Engineer: The target is a nuclear transport factor 2 family protein from Mycobacteriales: MTRSTADNQEVVRRFLASLERLDIPALRELITDDFSWTVPGGLSISGTYEGKSAFENQFLVGAAELFATGTLTFDIKHLFAEGEVVVAEYTGTGKSATTGKPYRNHYCVIFHVRNGKIELGREYMDTAHVAEALLADSPA

The starting design is a 92-residue minibinder: SDKDLAKANANSEDKYFRKLANDMLEHLEKVELAEKYKANGELEKYEKLMKETKVAAGIFFIKFKYMHEEKGLVSEEDLQDFYKFYDELQAQ

Structure prediction before any mutation:
């Protein structure tokens, strides 16, 4: 018997693997038309990216430019599911294209999954490390 | 071909499109270099460069689709040629 929470966990697992590889066709199949993605805090990249177009053209392009190409790797620690909600705990590692520094962050992302597609994701992570490693430009 | 398209558009008046075309030329040169590494038996270099090019192709997927849908600077035929290249690259 296949449980709906196991199915929701698998959708999130596939999403993270597709995000790691920047597999756009796979990502588009896994998200709803009104999908949103939220980056926490007060960073220049913080906020909510509403819809597939903003997610792709603003978030994904922007994020891909922050990492040396092909270096971003996710290591999933836990996936917890209850009803339509999946919580993913994972580490993300890579090399900053901006500073050349190693990047290693601990993520907790809350996903809402309905009918096999992700409606939203909200990140929680070390925003100070993001600022230092990925966003460190000239001082303000 | 994707290389011919990128070369033809590298001199475009649209600065954004010109940068995209030049970036695509550099990308295609890396794919060719990866194939040279494979042919020479340099498999570690091949695998590293191929991983890089597959991820970079995702960025081109987004940008070429945007240029077609929002700017009209990439024809439907050229976009489909890119999608064929993209699929072939990802299958490697």
């Amino acid at each position: 018997m296949t449980r709906s929470t196991a199915d929701n966990q698998e959708v999130v697992r596939r999403f993270l693997a597709s995000l790691e590889r920047l597999d756009i066709p796979a990502l588009r199949e896994l998200i709803t038309d009104d999908f949103s993605w939220t980056v926490p805090g007060g960073l220049s990249i913080s906020g909510t990216y509403e819809g597939k177009s903003a997610f792709e053209n603003q978030f994904l392009v922007g994020a891909a430019e922050l990492f040396a190409t092909g270096t971003l790797t996710f290591d999933i620690k836990h996936l917890f599911a209850e009803g339509e909600v999946v919580v993913a705990e994972y580490t993300g590692t890579g090399k900053s294209a901006t500073t050349g520094k190693p990047y290693r962050n601990h993520y907790c992302v809350i996903f809402h999954v309905r009918n096999g597609k992700i409606e939203l994701g909200r990140e929680y992570m070390d925003t100070a490390h993001v600022a230092e490693a990925l966003l460190a430009d000239s001082p303000a | 071909s994707d290389k011919d398209l990128a070369k033809a558009n590298a001199n475009s008046e649209d600065k954004y499109f010109r940068k995209l075309a030049n970036d695509m030329l550099e990308h295609l040169e890396k794919v060719e270099l990866a194939e040279k590494y494979k042919a020479n038996g340099e498999l570690e270099k091949y695998e590293k460069l191929m991983k890089e090019t597959k991820v970079a192709a995702g960025i081109f997927f987004i940008k070429f689709k945007y240029m077609h849908e929002e700017k009209g600077l990439v024809s439907e035929e050229d976009l489909q040629d890119f999608y064929k290249f993209y699929d072939e690259l990802q299958a490697q």

How does it sit?

Analyst: Every structure and binding effect here is predicted, not measured. The binder's third helix supplies most of the interface. Its Val55, Ile59, Phe61 and Ile62 cover a largely nonpolar patch that includes target Leu22, Ile24, Pro25, Leu60 and Val61. Tyr86, on the binder's fourth helix, also reaches target Pro25.

Engineer: The first candidate changes the binder with Val55Leu and Ile59Leu. What happens?

Analyst: Val55 rests against target Arg21, Leu22, Thr69 and Gly70, and Ile59 against target Leu22 and Ala64. Computed binding goes down sharply, leaving no reliable placement. Leucine is also nonpolar but branches farther from the backbone, so shape probably matters at one or both sites.

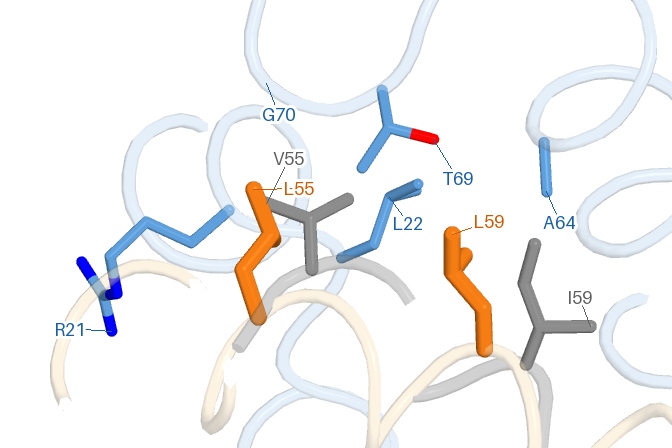
Val55Leu and Ile59Leu near target Arg21, Leu22 and Ala64, with old side chains gray, new ones orange and target residues blue. Dashes in these pictures mark polar contacts in a single prediction; some don't hold up in repeat predictions, and the text doesn't count them.

Engineer: What about Gln80Glu with Gln90Met?

Analyst: Neither fourth-helix glutamine keeps a steady hold on the target. The candidate is far less likely to bind than the start, by the model. Its position is uncertain, and the contacts don't explain the loss.

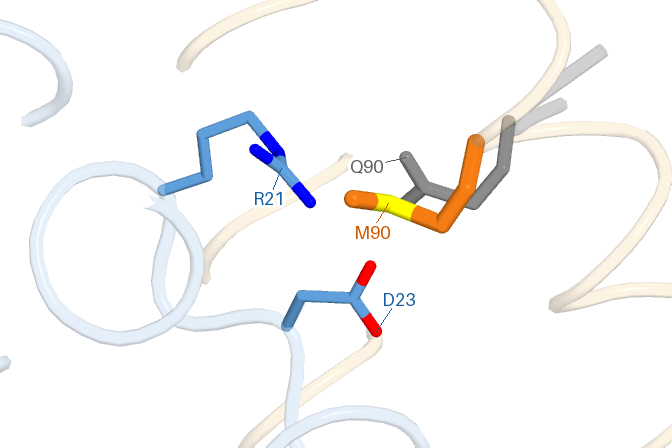
Gln90Met with target Arg21 and Asp23.

Engineer: And Asp4Ser with Phe61Tyr?

Analyst: Asp4, in the first helix, has no lasting target contact, while Phe61 lies on target Ile24 and Pro25. The modelled interface improves greatly, making this the best design so far, and both changes carry forward. Tyr61 keeps the same partners, Ser4 has none, and binder Ile59 now also reaches target Val61. A ring with a polar tip may suit this spot, though neither change is tested alone.

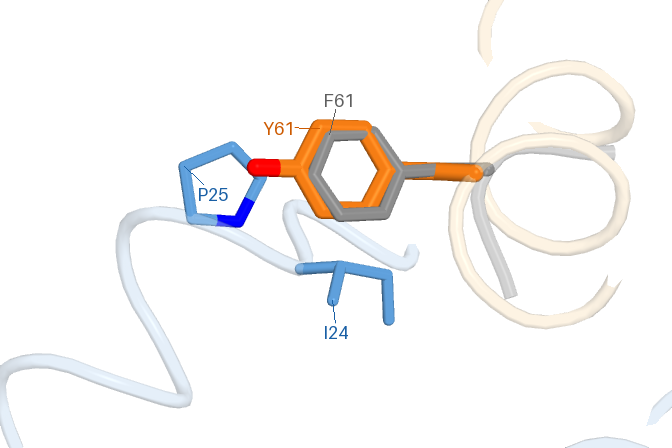
Phe61Tyr beside target Ile24 and Pro25.

Engineer: From there, what do Lys54Gly and Ile59Leu do?

Analyst: Lys54 only grazes target Arg21, and Ile59 meets target Leu22, Val61 and Ala64. The predicted effect is strongly negative. Yet Leu59 keeps those partners, binder Lys51 gains hydrogen bonds to target Thr73 and the Leu72 backbone, and binder Lys63 forms a salt bridge with target Glu65. The contacts don't account for the drop. Glycine may destabilize the helix, or leucine may fit less well.

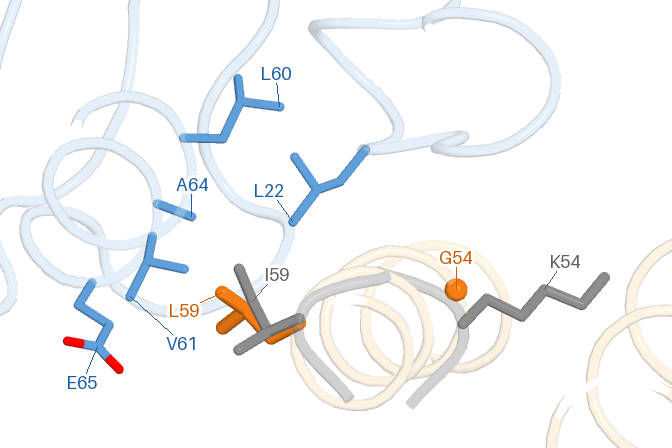
Lys54Gly and Ile59Leu with target Leu22, Val61 and Ala64.

Engineer: How about Tyr61Arg and Tyr66Ser?

Analyst: Tyr61 covers target Ile24 and Pro25, and Tyr66, farther along the third helix, touches target Asn57. The modelled interface deteriorates badly, with no dependable arrangement. Losing both rings plausibly removes useful packing surface.

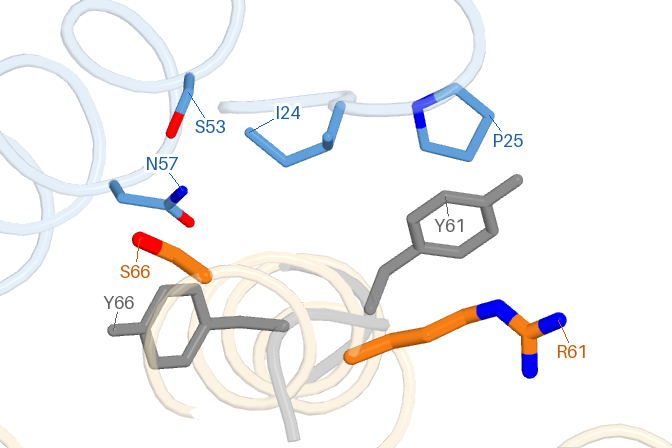
Tyr61Arg and Tyr66Ser near target Ile24, Pro25 and Asn57.

Engineer: What comes of Lys51His with Lys54Trp?

Analyst: Lys51 hydrogen-bonds to the backbone of target Gly70, in a loop, and Lys54 brushes target Arg21. Computed binding goes far down, and the binder cannot be placed with confidence. Histidine may be too short for that bond, or tryptophan too bulky.

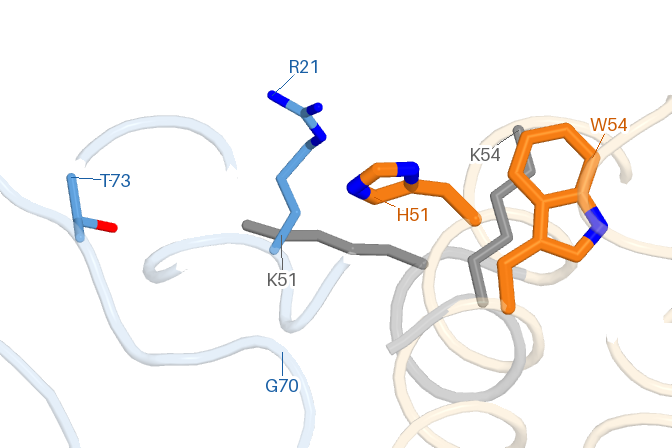
Lys51His and Lys54Trp with target Arg21, Gly70 and Thr73.

Engineer: And Ile62His with Lys65Ile?

Analyst: Ile62 nestles among target Ile24, Glu56, Asn57, Leu60 and Val61, while Lys65 sits near the similarly charged target Arg28. By the model, this candidate is much less likely to bind, and its placement is unresolved. Putting polar histidine among nonpolar side chains may cost more than removing the repulsion gains.

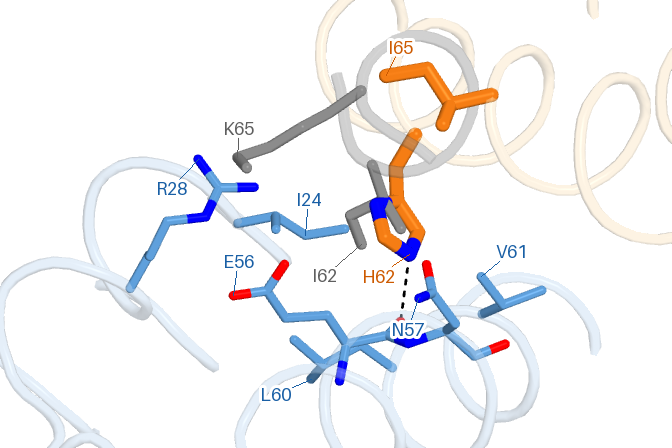
Ile62His and Lys65Ile near target Ile24, Arg28 and Leu60.

Engineer: What do Ile59Trp and Lys65Trp give?

Analyst: Ile59 lies against target Leu22, Val61 and Ala64, and Lys65 faces target Arg28. The predicted effect is large and negative, with no trustworthy complex. Tryptophan could well overfill the space at 59, although either change may be responsible.

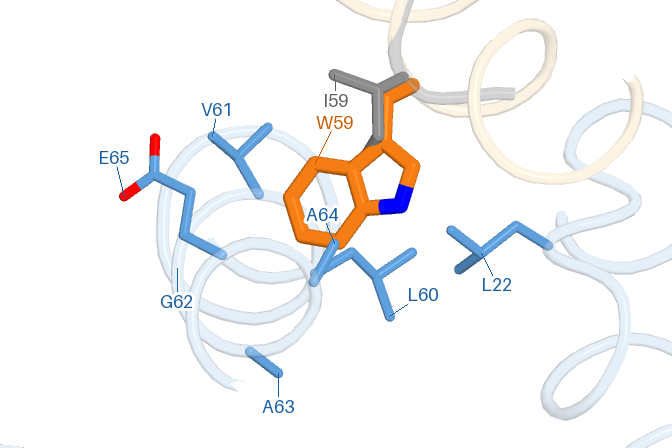
Ile59Trp laid onto the earlier design's pose, with target Leu22, Val61 and Ala64.

Engineer: Suppose Lys65Trp comes with Tyr86Met?

Analyst: Lys65 neighbours target Arg28, and Tyr86 leans on target Pro25. Computed binding goes down steeply, and no clear docking emerges. Tryptophan at 65 is common to this candidate and the previous one, but losing the ring at 86 may also matter.

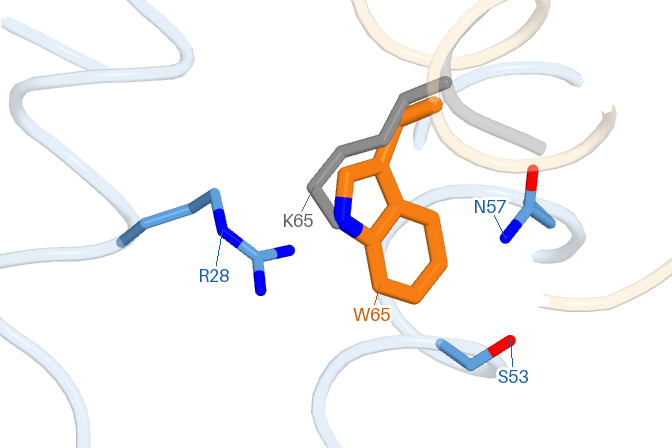
Lys65Trp laid onto the earlier design's pose, with target Arg28, Ser53 and Asn57.

Engineer: What about Asp2Leu and Lys65Glu?

Analyst: Asp2, in the first helix, has no regular target partner, and Lys65 holds a positive charge near target Arg28. Computed binding goes up, so both changes stay in what is now the best design so far. Binder Glu65 forms a salt bridge with target Arg28, which binder Tyr61 now touches too, while binder Val55 loses target Thr69. Leu2 makes no steady contact. Turning repulsion into attraction is the likely reason, despite the negative target Glu56 nearby, but the two changes are never separated.

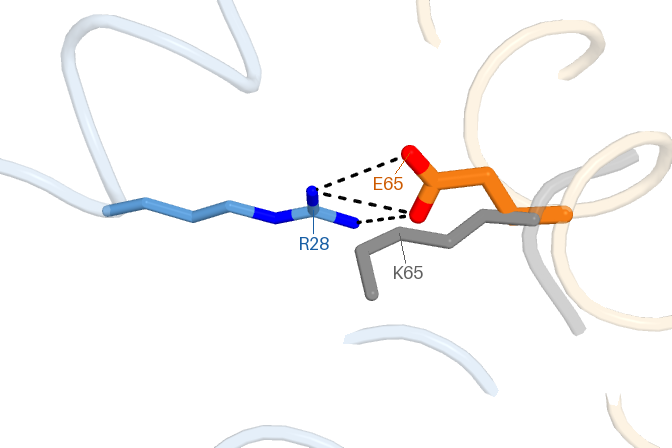
Lys65Glu beside target Arg28.

Engineer: On that design, how do Val55Leu and Ile62Tyr fare?

Analyst: Val55 contacts target Arg21, Leu22 and Gly70, and Ile62 sits between target Ile24 and the helix bearing Leu60. The modelled interface deteriorates severely, and the new contacts cannot be read reliably. Tyrosine may be too large there, and leucine's shape at 55 is again suspect.

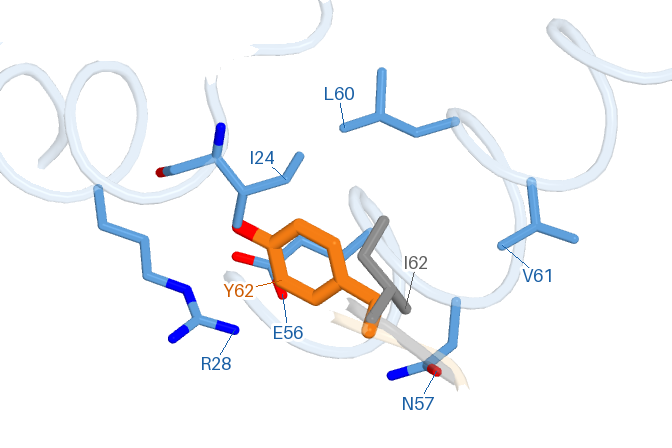
Ile62Tyr laid onto the earlier design's pose, with target Ile24, Leu60 and Val61.

Engineer: And Gly58Glu with Ile59Val?

Analyst: Gly58 skims target Leu22 and Ile24, while Ile59 meets target Leu22, Val61 and Ala64. The model makes binding far less likely and finds no settled position. Glutamate probably forces a charge against nonpolar surface, and the shorter valine may leave a gap.

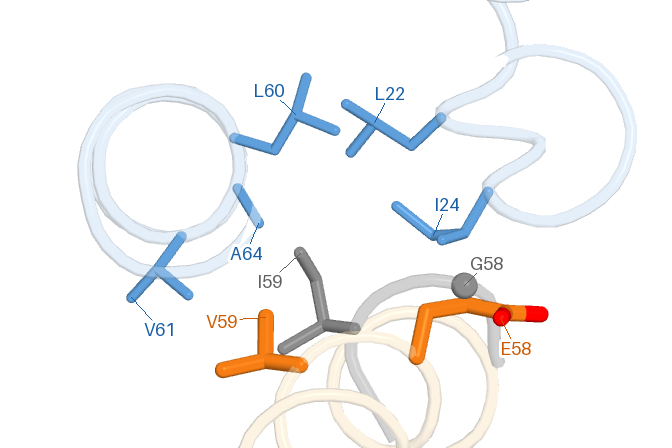
Gly58Glu and Ile59Val near target Leu22, Ile24 and Val61.

Engineer: What follows from Gly58Tyr and Glu65Gln?

Analyst: Gly58 lies just by target Leu22 and Ile24, and binder Glu65 pairs with target Arg28. The predicted effect is heavily negative, without a credible bound arrangement. Glycine's lack of a side chain may let the helix approach closely, which a ring would prevent. Neutral glutamine also cannot keep the salt bridge.

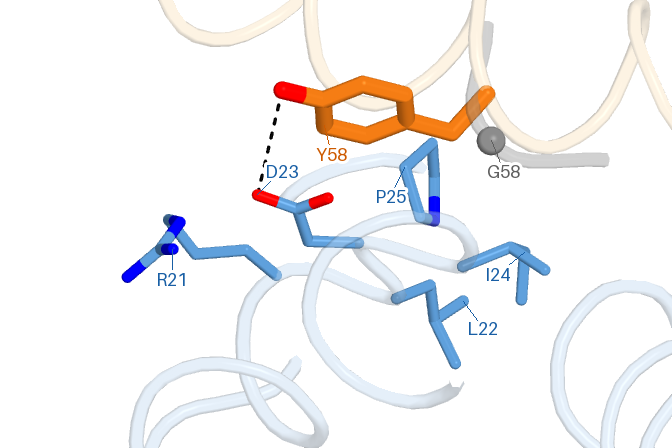
Gly58Tyr with target Leu22, Asp23 and Ile24.

Engineer: How about Val55Ile with Ile62Leu?

Analyst: Val55 touches target Arg21, Leu22 and Gly70, and Ile62 touches target Ile24, Glu56, Asn57, Leu60 and Val61. Computed binding is about level, so neither change is kept. Ile55 loses target Gly70, Leu62 loses target Asn57, and binder Tyr61 leaves target Arg28, while binder Lys63 gains a salt bridge to target Glu65. The main nonpolar contacts survive, which presumably explains the tolerance.

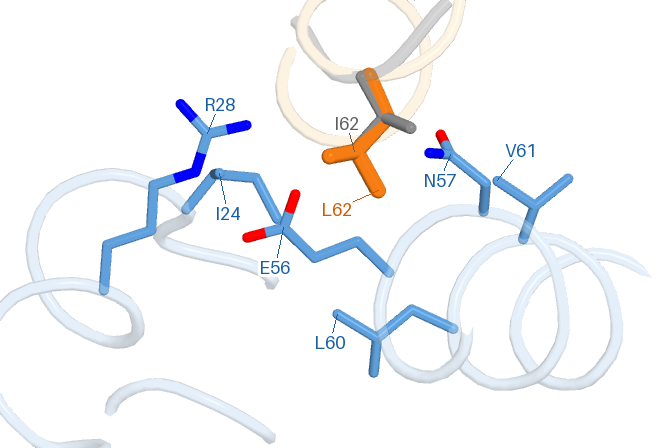
Ile62Leu among target Ile24, Asn57, Leu60 and Val61.

Engineer: And Lys51Arg with Val55Ile?

Analyst: Lys51 now only brushes target Gly70 and Thr73, and Val55 meets target Arg21, Leu22 and Gly70. The predicted effect is roughly neutral, and the best design so far stands. Arg51 hydrogen-bonds to the target's Gly70 backbone but approaches its positive Arg21, effects that may cancel. Ile55 trades target Gly70 for Thr69.

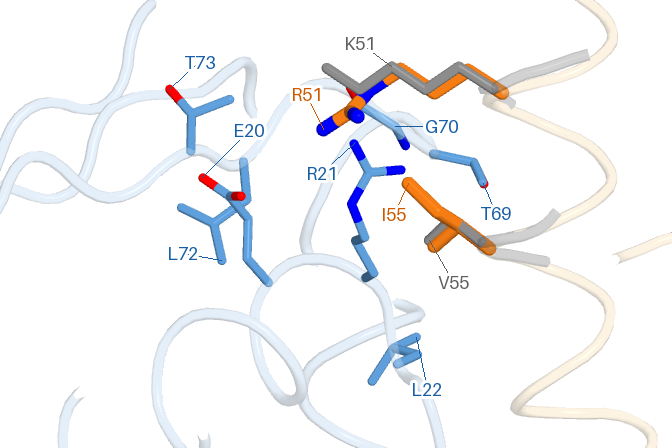
Lys51Arg and Val55Ile near target Arg21, Thr69 and Gly70.

Engineer: What if Val55Ile comes with Ala56Lys?

Analyst: Val55 has those same partners, and Ala56 scarcely reaches target Thr69. This candidate is about as likely to bind, by the model, and is not carried forward. Ile55 holds target Arg21 and Leu22. Lys56 still only grazes target Thr69, suggesting that it lies at the rim with room to spare.

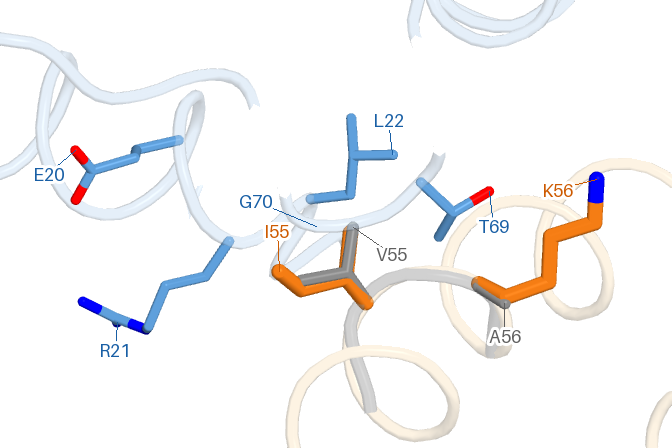
Val55Ile and Ala56Lys with target Arg21, Leu22 and Thr69.

Engineer: What do Val55Phe and Ile62Gln do?

Analyst: Val55 sits by target Arg21, Leu22 and Gly70, and Ile62's partners include target Ile24, Leu60 and Val61. Computed binding goes down. Phe55 adds target Ala64 and Thr69, while Gln62 hydrogen-bonds to target Asn57 but keeps only its packing against target Val61. Among other shifts, binder Ile59 loses target Ala64 and binder Tyr61 loses target Arg28. The new contacts probably fail to repay the nonpolar packing lost at 62.

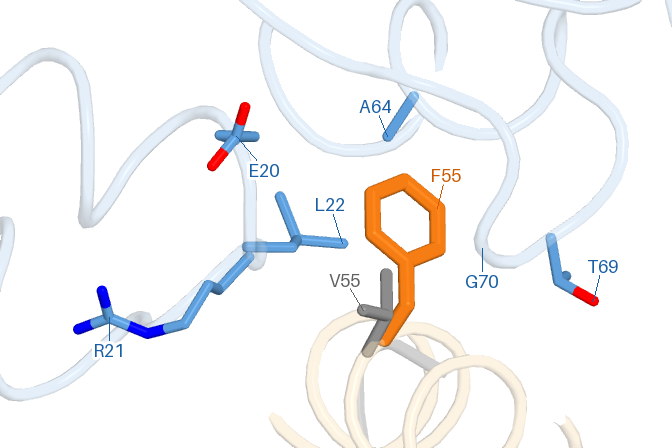
Val55Phe near target Arg21, Leu22, Ala64 and Thr69.

Engineer: Which design is best overall?

Analyst: The one carrying Asp2Leu, Asp4Ser, Phe61Tyr and Lys65Glu, which has a confidently modelled interface and far better computed binding than the start: SLKSLAKANANSEDKYFRKLANDMLEHLEKVELAEKYKANGELEKYEKLMKETKVAAGIFYIKFEYMHEEKGLVSEEDLQDFYKFYDELQAQ

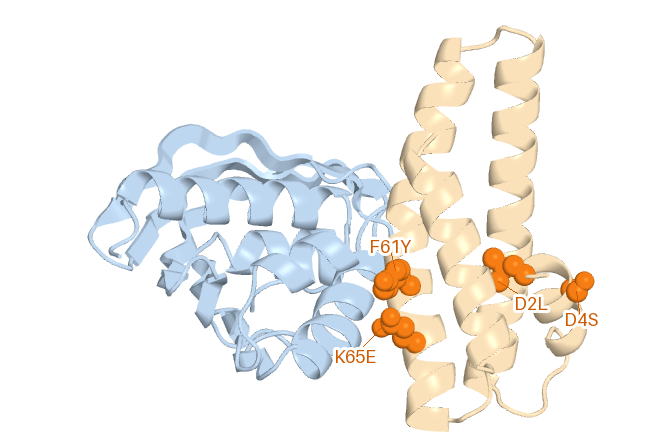
The whole final complex, with the target pale blue, the binder pale orange and side chains that differ from the start as orange spheres.

Engineer: So what does this target want from a binder?

Analyst: The predictions favor a helix with medium-sized nonpolar side chains facing target Leu22, Ile24, Leu60 and Val61: valine or isoleucine at binder position 55, isoleucine at 59, and isoleucine or leucine at 62, with glycine kept at 58. Around these, they favor tyrosines at 61 and 86 against target Pro25, and glutamate at 65 opposite target Arg28.

They disfavor candidates with leucine at 55 or 59, tryptophan at 59 or 65, bulk or charge at 58, polar or aromatic residues at 62, or interface tyrosines stripped of their rings. Because the changes all come in pairs, each preference for a single position remains an inference.